Target, a DUF3368 domain-containing protein from Bacillota: MRFPVVTNSTPIIGLASLDQLDLLSKLFEKVYVTRQVYNEVADDIGSRVGADGLKKQIQEGCIILYDIVGNKFVELMFGRLHRGELSVMVAAKELGISYVLMDDASARKTAESFSLVPIGTAGILKLAKMKGLLSEIKPLLDKLMYNNFRISLKLYNEILKDVNEL

Starting minibinder: MSSEEEIEERKKAAFKKGFSLLERLLFGDLTPEEIKEIRRQFKEVIEELEELRRIVKEQGGEFEDEDEKNLEDFEFAYEVIDRYLSQ

A model of the two together, with the target as the first chain:
């Protein structure tokens, strides 16, 4: 059974850089992006990797643009807490969704502290191979690292071992 | 349990409570009485973490950067709540 997710900006950017943004709708029941994350990726046309792909996926209904309701304290905490990341966690809680797509180590720990389950871009690629959507993920992981995605050597080796590409 | 292990357990418990309070603040539908209680409990968490930071420094160590940032986030949340309730 596929499950729904709310995504942060870096998995969108990472997958778009690999021409693999369409994996999200193939892997997950529903894929939500918050207005705040959308603005981070797509607000300046042509200024960020993944902007055009994200807009197309939303237009086609593959990714759902979600406007959080929030409360007064969410609004006030945006001045201190990372805006996109907080919006993802608020959206997940509002939608009753447990899984969030996030790469930043600090964001992932905060999500876990709020009883959410983070999945990183490398984890998405692993899942895609396990579902038969990709035949090899090593070249994609290598390309992510070349593009300055921070993937620890430990995680890289664990993922490749788990999918028999080490 | 060693003294280092005991300090780490207290720190883990205090951060867990602080994030639980933050979760209630950010995602809850709260009454004014619940907001007042969250403020009181944040103060307790912040005081515990400040005490642990002092103990660690006395022993020649220091809080990790992440711990300092999380404590600052709790302090900011407390200040926001306190200002809101004090109007």
């Amino acid at each position: 059974m596929r499950f729904p997710v709310v995504t942060n900006s870096t998995p969108i950017i990472g997958l778009a850089s690999l021409d693999q943004l369409d994996l999200l709708s193939k892997l997950f029941e529903k894929v939500y992006v918050t207005r705040q994350v959308y603005n981070e990726v797509a607000d300046d046309i042509g200024s960020r990797v993944g902007a055009d792909g994200l807009k197309k996926q939303i237009q086609e209904g593959c990714i759902i643009l979600y406007d959080i309701v929030g409360n007064k304290f969410v609004e006030l905490m945006f001045g201190r807490l990372h805006r996109g990341e907080l919006s993802v966690m608020v959206a997940a809680k509002e939608l009753g969704i447990s899984y969030v797509l996030m790469d930043d180590a600090s964001a992932r720990k905060t999500a876990e502290s709020f009883s959410l389950v983070p999945i990183g871009t490398a984890g998405i690629l692993k899942l895609a191979k396990m579902k038969g959507l990709l035949s090899e993920i090593k070249p994609l992981l290598d390309k992510l690292m070349y593009n300055n995605f921070r993937i620890s050597l430990k995680l890289y080796n664990e993922i490749l071992k788990d999918v028999n590409e080490l | 349990m060693s003294s280092e292990e005991e300090i780490e357990e207290r720190k883990k418990a205090a951060f867990k409570k602080g994030f639980s309070l933050l979760e209630r603040l950010l995602f809850g539908d709260l009454t004014p009485e619940e907001i007042k209680e969250i403020r009181r409990q944040f103060k307790e968490v912040i005081e515990e973490l400040e005490e642990l930071r002092r103990i660690v420094k006395e022993q020649g160590g220091e809080f990790e950067d992440e711990d300092e940032k999380n404590l600052e986030d709790f302090e900011f949340a407390y200040e926001v709540i306190d200002r809101y309730l004090s109007q």

The site on the target is mostly helical. Hydrophobic residues, including Phe73, Met77, Leu81, Val90 and Phe114, lie among polar ones such as Asn71, Arg80, Lys93 and Lys109. The binder meets it chiefly with its first and third helices. All structures and changes in binding here come from computation, with nothing measured. Each variant carries mutations in the binder and is compared with the parent, the best design so far.

Q: What happens with glycine in place of Glu58, in helix 2, and leucine in place of Asp73, in helix 3?

A: By the model, this variant is more likely to bind, and it becomes the parent. Asp73 forms a salt bridge with the target's Arg80 and touches its Leu81. Leucine gives up the bridge and lies against the target's Met77 and Leu81, greasy neighbours that plausibly suit it better than a charge. Position 58 has no lasting contact either way, so leucine is the likelier cause, though the two are not separated.

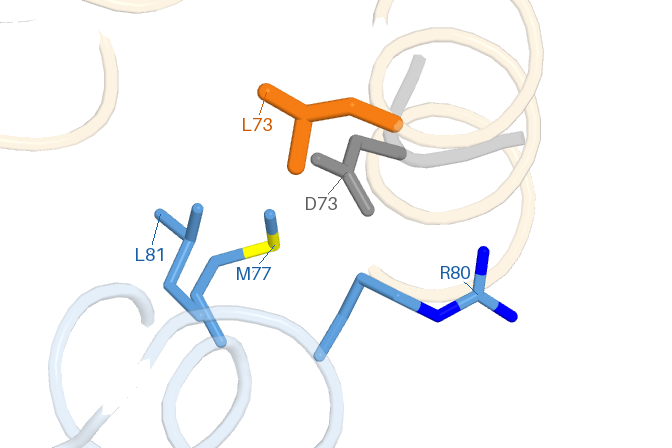
Leucine in place of Asp73 near the target's Met77, Arg80 and Leu81, with the old side chain gray, the new one orange and target residues blue. Each close-up shows one of several predicted models, with close polar atoms joined by dashes; some don't hold up in repeat predictions, and the text doesn't count them.

Q: What about tyrosine in place of Phe27, in helix 1, with tryptophan in place of Ala77, in helix 3?

A: Binding is predicted to be far less likely, and the parent stays. Phe27 normally rests among the target's Met89, Val90, Lys93 and Phe114, and Ala77 sits against the target's Met77. Both replacements add bulk and might crowd the interface, but the variant cannot be placed reliably, so its contacts are unknown.

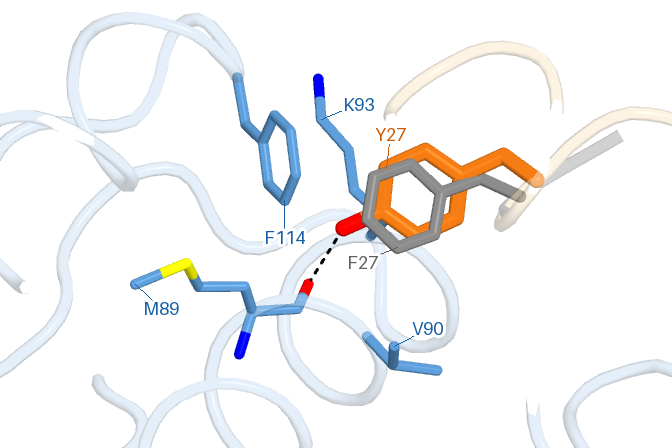
Tyrosine in place of Phe27, with the target's Met89, Val90, Lys93 and Phe114.

Q: How does the binder fare with phenylalanine in place of Leu22, in helix 1, and glutamine in place of Glu72, in helix 3?

A: The model finds it much less likely to bind, so neither is kept. Leu22 touches the target's Phe114, and the ring also reaches its Met77 and Leu81. However, the binder's Ala77 loses Met77, suggesting that the ring displaces a neighbour. Position 72 only grazes the target's Arg80 with either side chain.

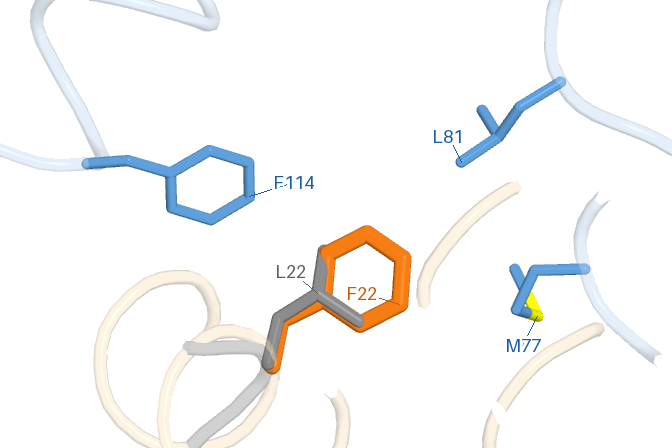
Phenylalanine in place of Leu22, with the target's Met77, Leu81 and Phe114.

Q: Within helix 3, what follows from glutamine in place of Glu66 and serine in place of Ala77?

A: The predicted chance of binding is about the same, and the parent is retained. Glutamine loses the salt bridge to the target's Lys109, but still touches that residue and hydrogen-bonds to the target's Ser106. Serine only brushes the target's Met77. The hydrogen bond may offset the losses, or the bridge may matter little.

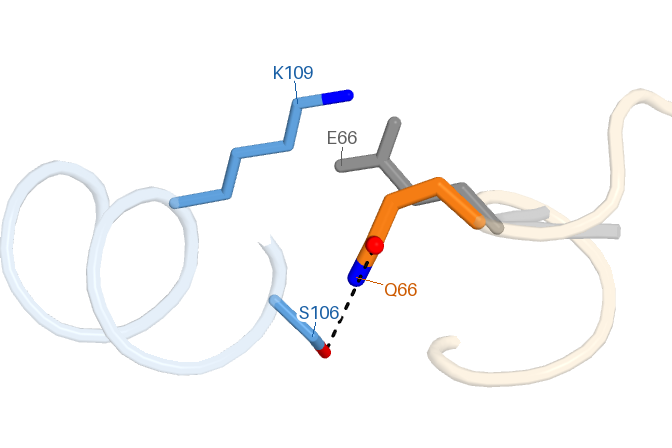
Glutamine in place of Glu66, with the target's Ser106 and Lys109.

Q: Suppose there is glutamate in place of Leu25, in helix 1, and leucine in place of Phe76, in helix 3?

A: This variant is less likely to bind, by the model, and is dropped. Glu25 keeps the backbone hydrogen bond to the target's Asn71 but sets a charge against its Phe73, probably a poor match. The new leucine keeps the target's Met77 and Arg80 and adds its Leu81. Meanwhile the binder's Leu26 loses the target's Phe73 and Met77, so helix 1 may sit less snugly.

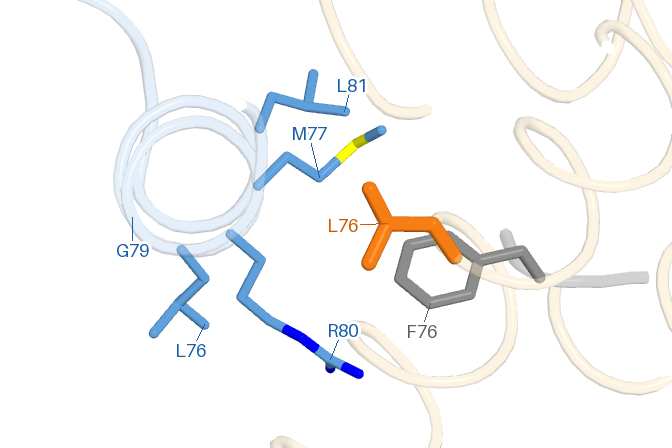
Leucine in place of Phe76, with the target's Leu76, Met77, Gly79, Arg80 and Leu81.

Q: What is the effect of phenylalanine in place of Glu23, in helix 1, and tyrosine in place of Phe76, in helix 3?

A: The modelled likelihood of binding falls sharply, and both are discarded. Phe23 still touches the target's Phe114 but cannot form glutamate's salt bridge with its Lys93. Tyr76 keeps the old ring's contacts and adds a hydrogen bond to the backbone of the target's Leu76. The missing bridge is a plausible cause, though it is not tested alone.

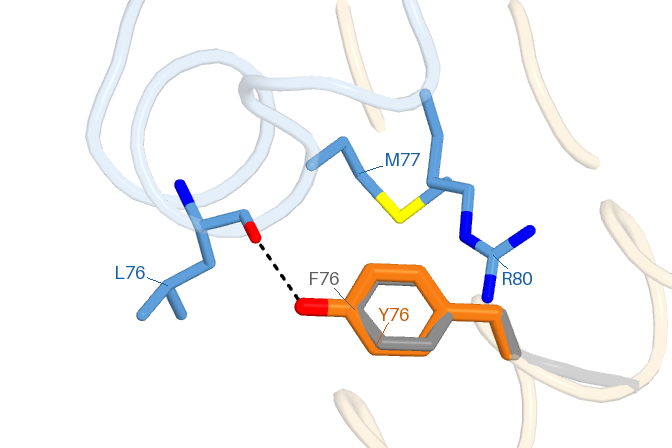
Tyrosine in place of Phe76, with the old binder laid onto the new pose and the target's Leu76, Met77 and Arg80 shown.

Q: What comes of serine in place of Lys69 and alanine in place of Phe76, both in helix 3?

A: By the model, binding is about as likely as before, so the parent stands. Lys69 has no persistent contact, while serine skims the target's Arg83 and Ser106. Ala76 still reaches the target's Met77 and Arg80, and now its Leu81. The ring at 76 seems dispensable, although a new hydrogen bond from the binder's Asn70 to the target's Thr110 may compensate.

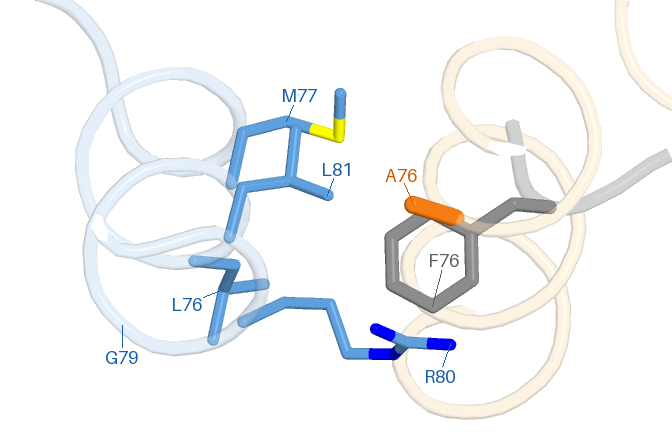
Alanine in place of Phe76, with the target's Leu76, Met77, Gly79, Arg80 and Leu81.

Q: And with aspartate in place of Glu23, in helix 1, and arginine in place of Ile81, in helix 3?

A: The pair leaves the binder far less likely to bind in the model, and is set aside. Asp23 retains the target's Lys93 and Phe114, so the salt bridge is no guarantee. Arg81 presses on the target's Phe73, which isoleucine only grazes. The binder's Ile35 loses that ring and its Leu25 loses the hydrogen bond to the target's Asn71, hinting that the long, charged arginine disturbs this edge.

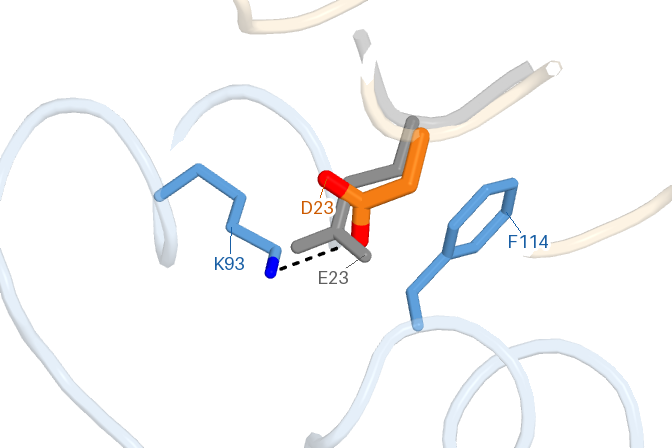
Aspartate in place of Glu23, with the target's Lys93 and Phe114.

Q: What about asparagine in place of Phe19, in helix 1, and phenylalanine in place of Leu73, in helix 3?

A: Predicted binding becomes much less likely, and the parent is unchanged. Phe19 covers the target's Ser113 and Phe114, whereas the small, polar asparagine reaches only Ser113. At binder position 73, the ring meets the target's Met77 and Leu81 just as leucine does. The lost aromatic contact is the more visible explanation.

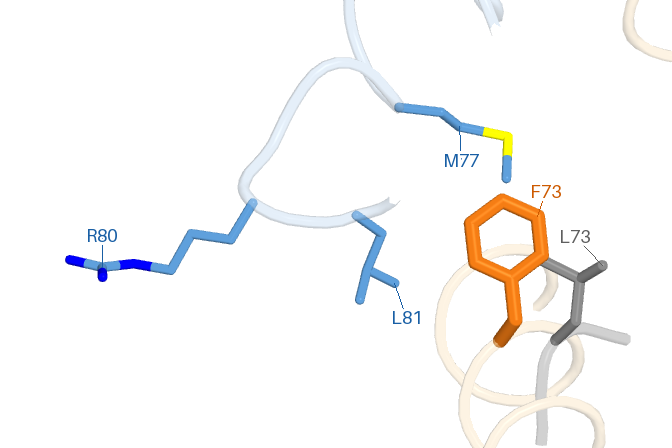
Phenylalanine in place of Leu73, with the target's Met77, Arg80 and Leu81.

Q: How does tyrosine in place of Phe27 do alongside methionine in place of Phe76?

A: The model rates this variant far less likely to bind, and it is not kept. Tyr27 hydrogen-bonds to the backbone of the target's Met89 and keeps its Val90, Lys93 and Phe114. Met76 trades the target's Met77 for its Leu81, and the binder's Leu26 loses the target's Phe73 and Met77. Both variants with Tyr27 fare badly, suggesting that a hydroxyl fits this largely hydrophobic spot poorly.

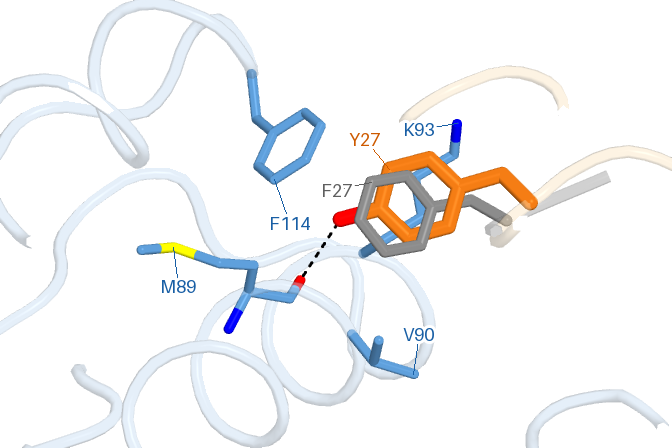
Tyrosine in place of Phe27, with the target's Met89, Val90, Lys93 and Phe114.

Q: What happens with tyrosine in place of both Glu72 and Ile81, in helix 3?

A: Binding is less likely, by the model, so the parent remains. Tyr72 loses glutamate's faint touch on the target's Arg80. Tyr81 leans on the target's Phe73, while the binder's Ile35 and Val80 lose it. As with arginine, a larger residue at 81 appears to displace its neighbours.

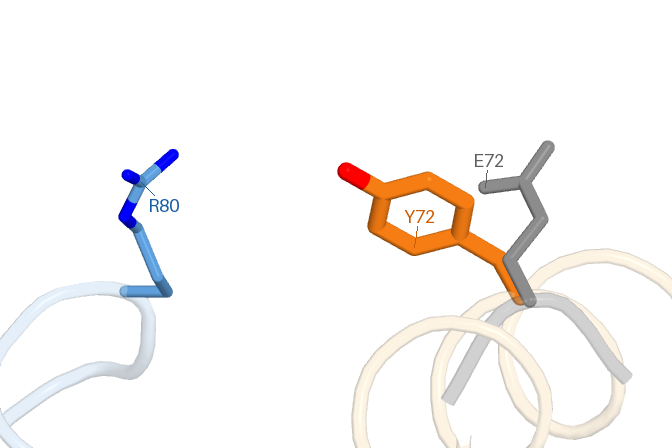
Tyrosine in place of Glu72, with the target's Arg80.

Q: What follows from lysine in place of Phe27, in helix 1, and valine in place of Glu66, in helix 3?

A: The computed chance of binding drops steeply, and neither is carried forward. No dependable pose emerges. Lysine would bring a positive charge to the target's hydrophobic Val90 and Phe114, close to its Lys93. Valine cannot bridge to the target's Lys109, but that loss is tolerated with glutamine, making lysine the stronger suspect.

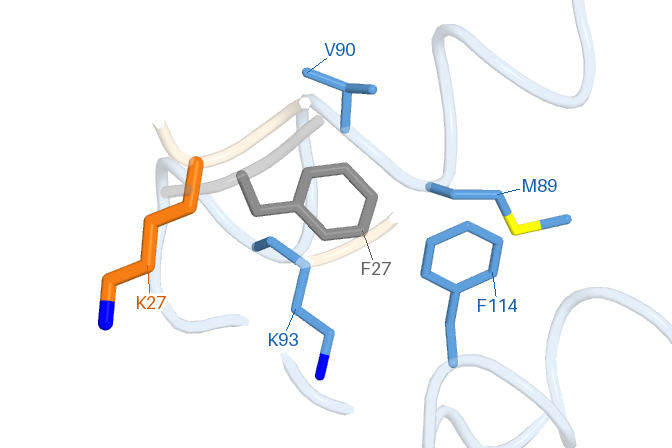
Lysine in place of Phe27, with the target's Met89, Val90, Lys93 and Phe114.

Q: Suppose there is methionine in place of Glu23, in helix 1, and isoleucine in place of Leu73, in helix 3?

A: The variant is predicted to be less likely to bind and is dropped. Met23 keeps the target's Phe114 but forfeits the bridge to its Lys93. Isoleucine, branched nearer the backbone, keeps the target's Leu81 but misses its Met77. The binder's Glu66 also lets go of the target's Lys109. Any of these losses could contribute.

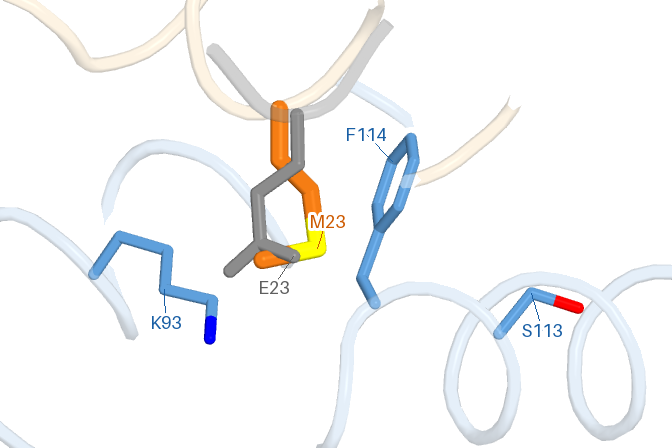
Methionine in place of Glu23, with the target's Lys93, Ser113 and Phe114.

Q: In helix 1, what is the effect of proline in place of Leu25 and tryptophan in place of Leu26?

A: By the model, binding is far less likely, and the parent stays. Both leucines make backbone hydrogen bonds to the target's Asn71 and touch its Phe73. Proline could distort the end of this helix, and tryptophan needs more room. Without a trustworthy pose, contacts cannot tell these possibilities apart.

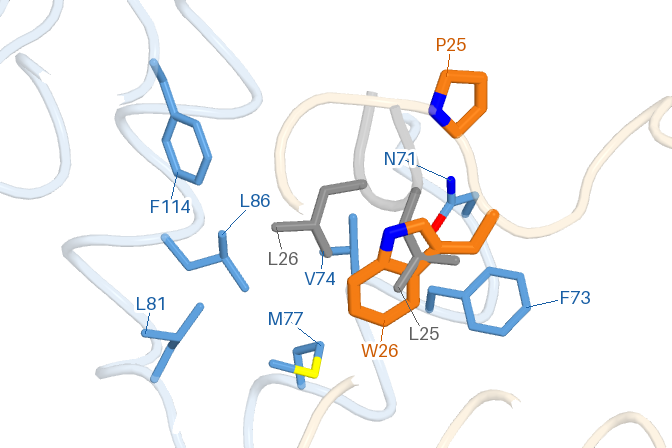
Proline and tryptophan in place of Leu25 and Leu26, laid onto the parent's pose, with the target's Asn71, Phe73, Val74, Met77, Leu81, Leu86 and Phe114.

Q: What about tryptophan in place of Leu26, in helix 1, with lysine in place of Glu72, in helix 3?

A: This variant is more likely to bind, by the model, and becomes the parent. Trp26 keeps leucine's hydrogen bond to the target's Asn71 and its contacts with Phe73, Val74 and Met77. The broad ring also reaches the target's Phe78, Leu86, Val90 and Phe114, apparently filling hydrophobic space that leucine leaves open. The binder's Lys72 makes no lasting contact, so tryptophan probably drives the gain, though it is not isolated. This also points to proline as the previous variant's problem.

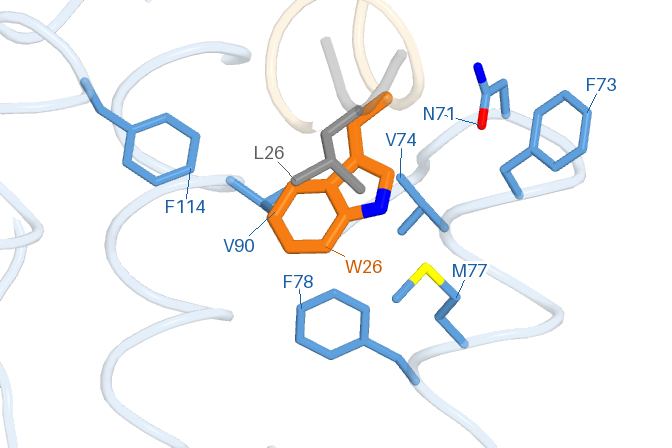
Tryptophan in place of Leu26, with the target's Asn71, Phe73, Val74, Met77, Phe78, Val90 and Phe114.

The best design overall carries Trp26, Gly58, Lys72 and Leu73. It is predicted to be far more likely to bind than the starting binder, with a confidently modelled interface.

Final sequence: MSSEEEIEERKKAAFKKGFSLLERLWFGDLTPEEIKEIRRQFKEVIEELEELRRIVKGQGGEFEDEDEKNLKLFEFAYEVIDRYLSQ

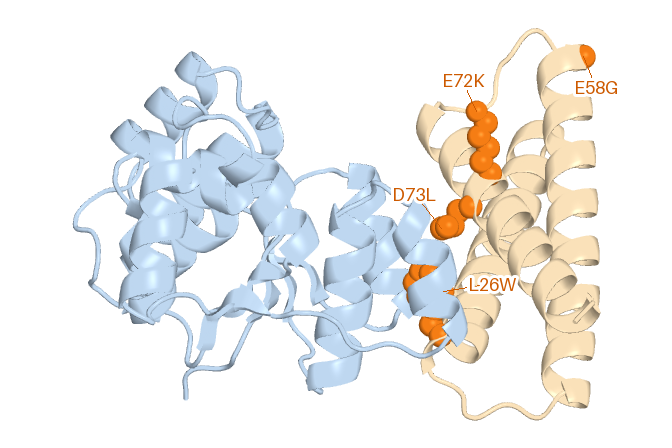
The final complex, with the target pale blue, the binder pale orange and the side chains that differ from the start as orange spheres.

For this target, the predictions favor a hydrophobic core on the binder's first helix: tryptophan at 26 reaching across the site, phenylalanine at 27 by the target's Val90, and phenylalanine at 19 by its Phe114. Around this core they favor leucines at 22 and 25, glutamate at 23 paired with the target's Lys93, and a backbone at 25 and 26 that can hydrogen-bond to its Asn71. On the third helix, they favor leucine at 73 against the target's Leu81 and a small residue at 77, while 66 and 76 appear more forgiving.

Since the mutations come in pairs, the warnings are inferences. The predictions lean against a hydroxyl or charge at 27, proline or glutamate at 25, a small polar residue at 19, and extra bulk at 22, 77 or 81, where it may crowd existing contacts.